Substitutions in a minibinder directed at a VRR-NUC domain protein

The target was a VRR-NUC domain-containing protein from Thomasclavelia, possibly a single domain of it, with this sequence: MNPETKLQNEIMVKMSELGCIPMRRNVGLFYTQNMIPIHIGTEGEPDIEIICPNGKVLWYEIKTKKGVTRDKQDRFHNELRKLGHLVFVVRSVEQAEQIYNTYVGQTT

The site comprised a short, largely hydrophobic strand, parts of two helices and neighboring loops.

The starting binder was an 88-residue minibinder: GSVTYDGRDFRLVAEYERDINELTFTQLDKRTGKSLTLSFLPTVDERSSESKEITVPIPELFARKHGVEEVTVIVSPSGSVSLEVKRR

A model of the two together, with the target as the first chain:
Amino acid sequence: MNPETKLQNEIMVKMSELGCIPMRRNVGLFYTQNMIPIHIGTEGEPDIEIICPNGKVLWYEIKTKKGVTRDKQDRFHNELRKLGHLVFVVRSVEQAEQIYNTYVGQTT
Amino acid sequence: GSVTYDGRDFRLVAEYERDINELTFTQLDKRTGKSLTLSFLPTVDERSSESKEITVPIPELFARKHGVEEVTVIVSPSGSVSLEVKRR
């Protein structure tokens, strides 16, 4: 299993345990069973959109230490941040939970 | 590169490590000792003429407690880092 895929799965489980609804953002070129190309999503989208309590949304891009972003990812992430959205690069389950506690779970 | 912004009761630290293309941003509350470190991957090319700007999400409680309205981290093509901190 790809290390980023394993980490993504673990983060999705953790966020579900915290009471969120994590959703994968599948982006790219896909084919129907009839071999018809379908473009899905927007290039640069973060890997996971996480619907959180109190109307908050987290966007996580999952990276191990070996992973790098692309220019389109950097630009899209920053456009989301300029609009006030919470977009983070996450390298561990512990980091994912700390971000949740800080931006969603704690009010004091 | 690395940069530190010191407030009375808080500290912000930004560090860029080119070898792994990682920008880290740390928010420290000096009174509690609690900190949060965030990671970003700005993808800075030494051959580019453009710096990369990252608008950092600041937790609402931290923003209200310390009077921080907005933080922008700037990474130059050379890997130098700066912070722009807008206070209330």

Each design was made from the best so far, the incumbent, and compared with it. All structures, gains, losses and neutral results were computed rather than measured.

The first design, L61N in the binder's helix, left predicted affinity about the same. Neither leucine nor the polar asparagine gave a reliably placed complex, and the starting sequence remained the incumbent.

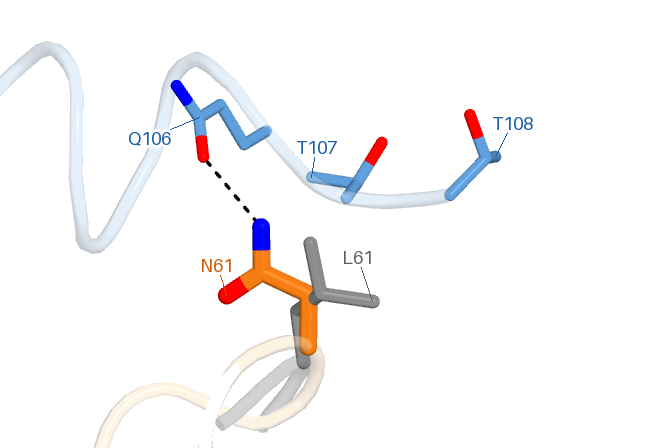
L61N with target Gln106, Thr107 and Thr108, showing the old side chain in gray, the new in orange and target residues in blue. Each close-up shows one of several predicted models, with close polar atoms joined by dashes; the text counts only contacts that most of the models share.

N21R, in the binder's third strand, was predicted to bind far better and became the incumbent. The binder now adopted a defined position, yet Arg21 made no consistent contact with the target, so its contacts did not explain the gain.

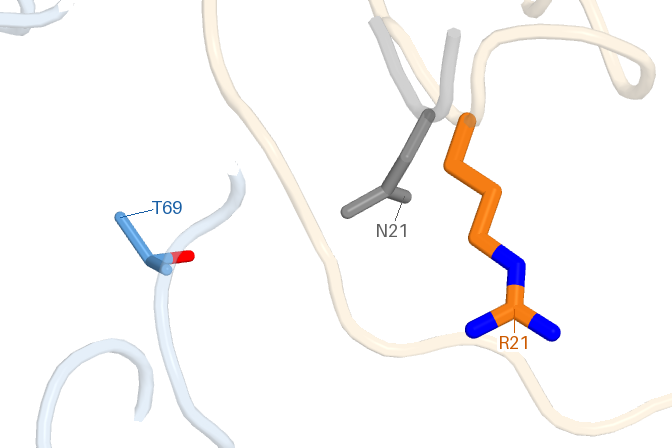
N21R with target Thr69.

T43K, in the loop after the binder's fourth strand, came out far behind in the prediction. Threonine had rested against target Asp71 and hydrogen-bonded through its backbone to Asp74. Lysine only grazed them, and binder Glu50 lost its salt bridge to target Arg75. Fit apparently mattered more here than complementary charge.

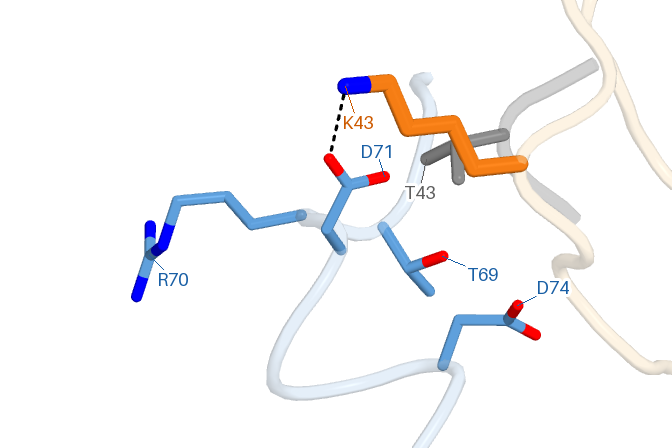
T43K with target Thr69, Arg70, Asp71 and Asp74.

The helix substitution L61Q was computed to be unfavorable. Both side chains only brushed target Gln106, but hydrogen bonds from binder Gln27 to target Tyr103 and from the binder's Ser35 backbone to target Gln98 disappeared, suggesting an indirect cost.

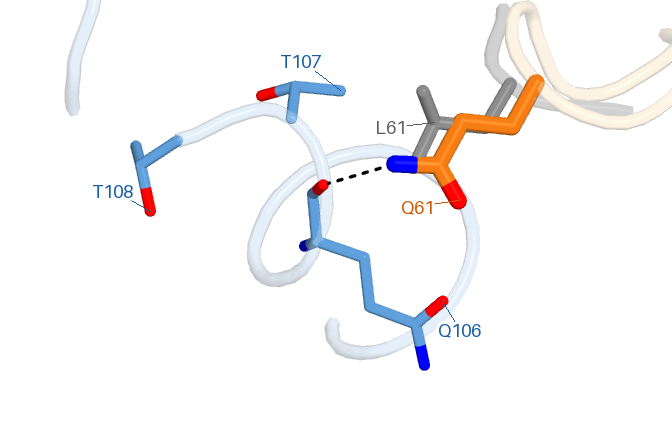
L61Q with target Gln106, Thr107 and Thr108.

With two loop substitutions, E50D and I58Q, predicted affinity was much lower. The shorter Asp50 lost the salt bridge to target Arg75, while residue 58 stayed marginal to target Tyr103. The binder also shifted, separating its Leu36 from that tyrosine. Neither substitution could be blamed alone.

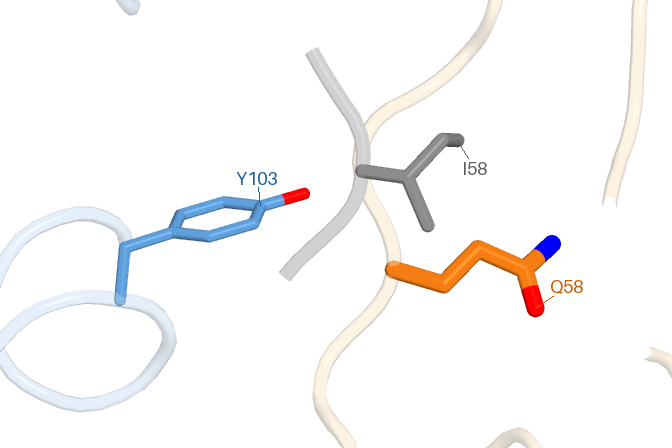
I58Q with target Tyr103.

L41Q, in the fourth strand, was computed to be neutral and was not kept. Leucine had lain against target Lys63 and Thr69, whereas glutamine met Val68 and hydrogen-bonded to Arg91 and the backbone of Gly67 and Thr69. Binder Arg21 gained a salt bridge to target Asp74 as binder Glu50 lost its own. The new bonds may only have repaid the lost interactions and the cost of removing water from an amide.

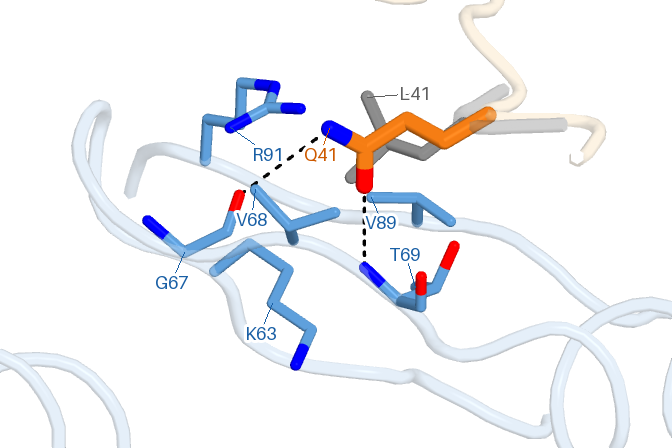
L41Q with target Lys63, Gly67, Val68, Thr69 and Arg91.

L36D, also in the fourth strand, was predicted to bind far worse. Leucine had packed against Gln98, Thr102 and Tyr103 on a target helix, but with aspartate the binder no longer took up a well-defined position. A short, charged side chain probably could not replace that hydrophobic packing and would be costly to bury.

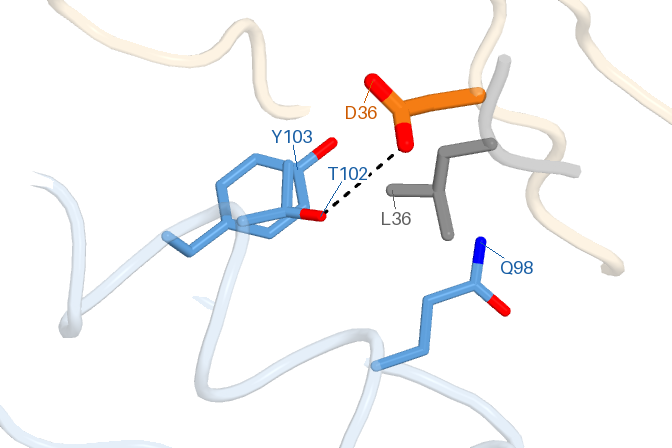
L36D with target Gln98, Thr102 and Tyr103.

S39G and L41A, together in the fourth strand, were predicted to bind better, and both entered the incumbent. Serine had only skimmed target Val89, but glycine formed a backbone-to-backbone hydrogen bond with it, as paired strands do. Alanine gave up leucine's packing against target Lys63 and Thr69. Elsewhere, binder Arg21 and Glu22 met target Arg70 and Arg91, respectively, while the binder's Glu50 salt bridge was lost. Smaller side chains plausibly let the two backbones approach, although their contributions were not separated.

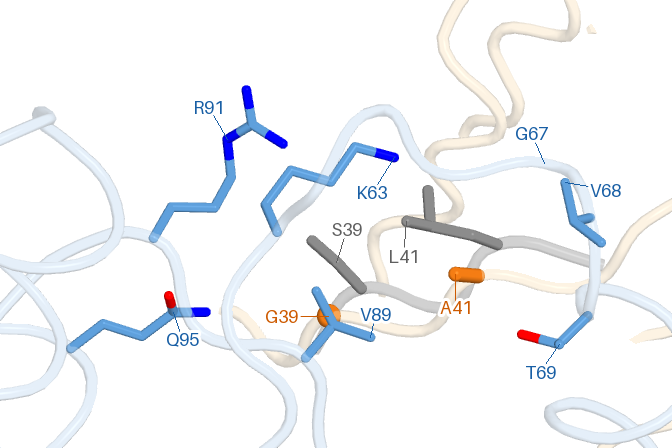
S39G and L41A with target Lys63, Thr69, Val89, Arg91 and Gln95.

The design combining L36V in the fourth strand with P42L in the following loop came out ahead in the prediction and became the incumbent. Valine kept leucine's contacts with Gln98 and Thr102 on the target helix and exchanged Tyr103 for Ile99. Proline had scarcely reached target Asp74, whereas Leu42 hydrogen-bonded to it through the backbone, perhaps using the amide hydrogen that proline lacks. Binder Arg21 and Glu22 moved onto target Thr69 and Val89, and binder Gln27 bonded to target Tyr103. The gain belonged to the pair.

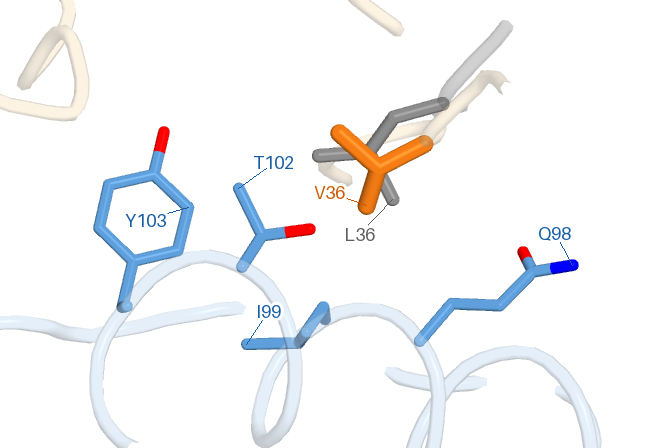
L36V with target Gln98, Ile99, Thr102 and Tyr103.

G39V was far inferior by the score. Valine retained the backbone bond to target Val89 and added packing against it, but binder Glu22 left Val89, binder Val36 left target Ile99, and binder Thr37 lost its backbone bond to target Gln95. A branched side chain seemed to wedge its neighbors away from the target.

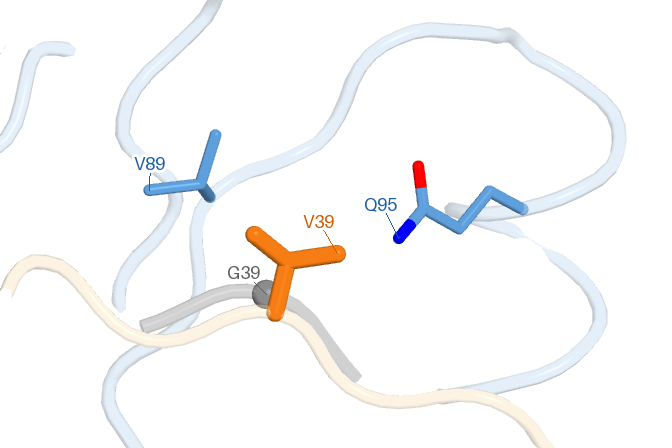
G39V with target Val89 and Gln95.

The loop substitutions I20Y and P57W were predicted to bind worse. Ile20 had hydrogen-bonded through its backbone to target Thr69, while tyrosine made only glancing contacts along that loop. Pro57 had nestled against target Leu86, Phe88 and Tyr103, while tryptophan kept only a backbone bond to Tyr103. Either aromatic ring may have been too large for its place.

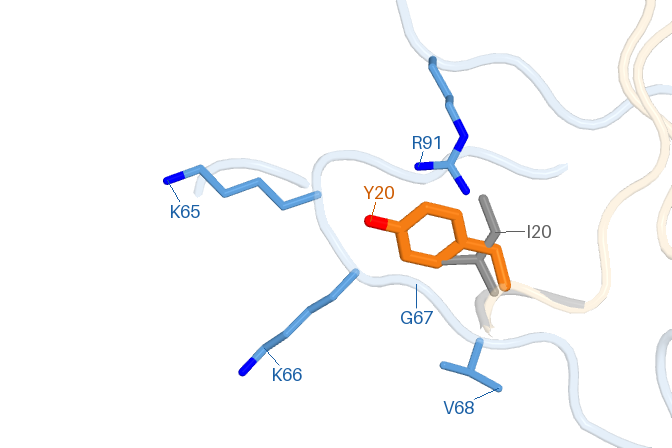
I20Y with target Lys65, Lys66, Gly67, Val68 and Arg91.

Q27M in the third strand, with the reversion V36L, came out level in the prediction and was not kept. Methionine lost glutamine's hydrogen bond to target Tyr103, and leucine held target Gln98 and Thr102 but not Ile99. Neither lost contact appeared essential.

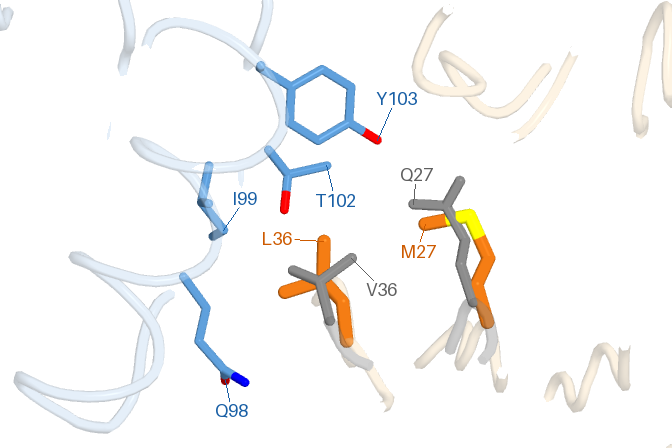
Q27M and V36L with target Gln98, Ile99, Thr102 and Tyr103.

When V36L was paired with A41P, predicted affinity was lower. Leucine this time kept all of valine's partners. Alanine had lain against target Thr69 and His77, whereas proline met Gln73, His77 and Val89, and binder Arg21 and Pro57 lost their packing against target Thr69 and Tyr103. Since leucine had been tolerated in the preceding design, the likelier cause was proline, whose constrained backbone generally suits strands poorly.

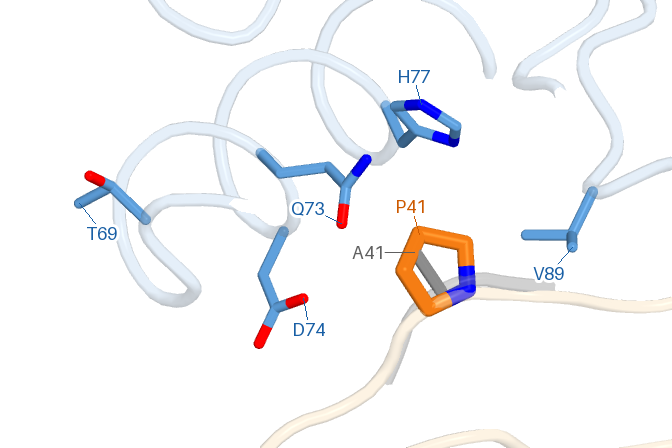
A41P with target Thr69, Gln73, Asp74, His77 and Val89.

R21L and E22W, adjacent in the third strand, were computed to be highly unfavorable. Arg21 had rested on target Thr69, and Glu22 had lain against target Val89 while forming a salt bridge with Arg91. With both charges replaced by hydrophobic groups, the binder could no longer be placed reliably, suggesting that this edge of the interface needed polar character.

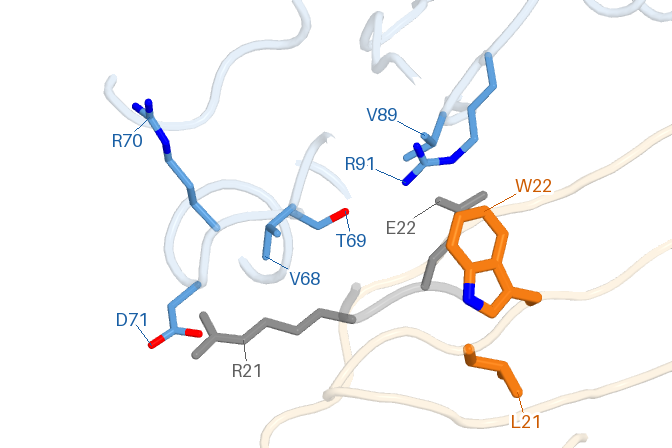
R21L and E22W laid onto the incumbent's pose, with target Thr69, Arg70, Val89 and Arg91.

G39V combined with L61R was predicted to bind far worse. Val39 again packed against target Val89 while binder Glu22 and Val36 lost contacts. Leu61 had by now settled against target Gln106, but arginine only grazed Thr108. The earlier result for G39V alone suggested that it could account for the loss.

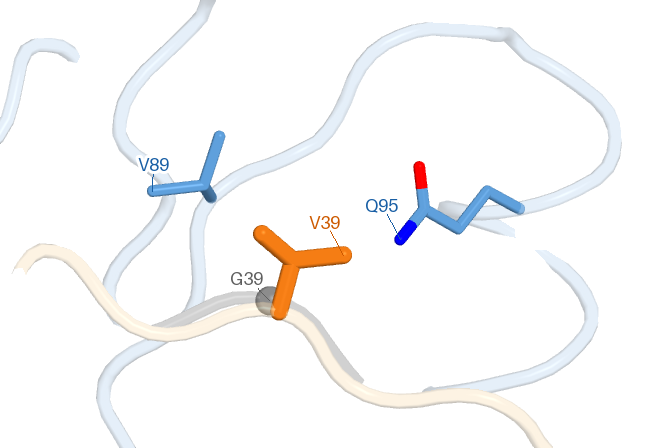
G39V with target Val89 and Gln95.

The loop substitutions T43S and I58V left predicted affinity essentially unchanged, and the incumbent stood. Serine preserved the hydrogen bond to target Asp71 and the backbone bond to Asp74, though not threonine's side-chain bond to Asp74. Valine, like isoleucine, hardly reached target Tyr103. A small hydroxyl-bearing residue seemed sufficient at position 43.

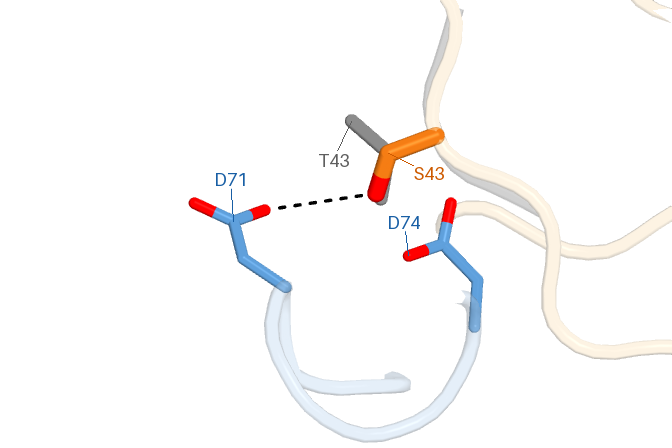
T43S with target Asp71 and Asp74.

F40K in the fourth strand, with S82A in the seventh, came out far behind in the prediction. No dependable binding arrangement remained. Phe40 had packed against target Arg81 and Phe88, whereas Ser82 had made no lasting contact. The probable cause was therefore lysine, which removed an aromatic surface and would bring a positive charge near the target's arginine.

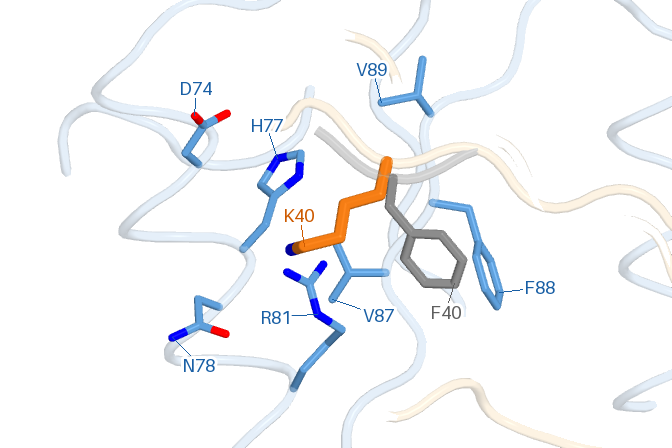
F40K laid onto the incumbent's pose, with target His77, Arg81, Val87 and Phe88.

The loop pair T43R and P59Y was inferior by the score. Arginine formed a salt bridge with target Asp71 and lay against Asp74, but gave up threonine's hydrogen bonds. Tyrosine, like proline, packed against target Thr102 and Tyr103. As with lysine earlier, a long cation seemed a poor replacement at position 43, although a cost from Tyr59 could not be excluded.

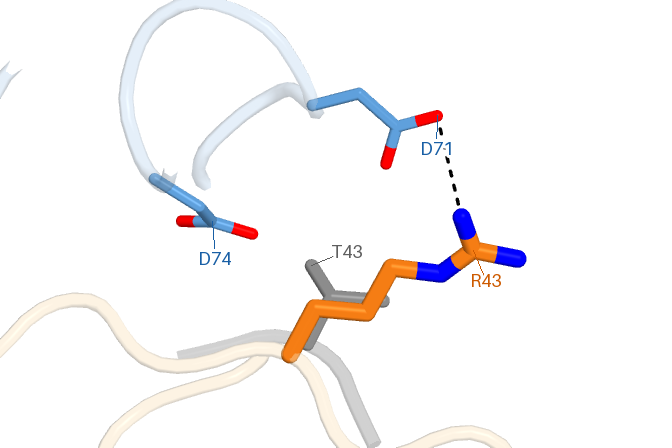
T43R with target Asp71 and Asp74.

The best design carried N21R, L36V, S39G, L41A and P42L. Its interface was modelled with confidence, and it was predicted to bind far better than the start. Its sequence was: GSVTYDGRDFRLVAEYERDIRELTFTQLDKRTGKSVTLGFALTVDERSSESKEITVPIPELFARKHGVEEVTVIVSPSGSVSLEVKRR

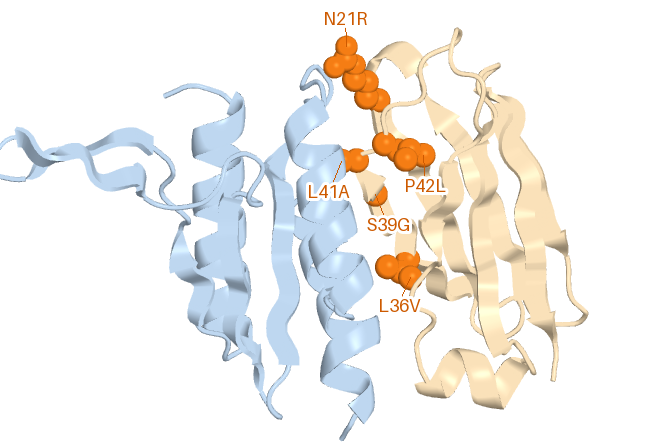
The final complex, with the target pale blue, the binder pale orange and the substituted side chains as orange spheres.

The predictions favored a binder whose fourth strand lay close enough to bond to the backbone of target Val89, with glycine at binder position 39 and alanine at 41. Hydrophobic packing surrounded this pairing: binder Phe40 against target Arg81 and Phe88, binder Leu38 and Pro57 against target Phe88 and Tyr103, and valine or leucine at binder position 36, with Pro59 and Leu61, along the target helix.

At the polar edge, they favored binder Ile20 and Arg21 beside target Thr69, binder Glu22 opposite target Arg91, and a backbone bond at 42 with threonine or serine at 43 facing the target's aspartates. They argued against valine at 39, aspartate at 36, glutamine at 61 and long cations at 43. Less certainly, because these came in pairs, they also disfavored lysine at 40, proline at 41, large aromatic residues at 20 and 57, and hydrophobic replacements at 21 and 22.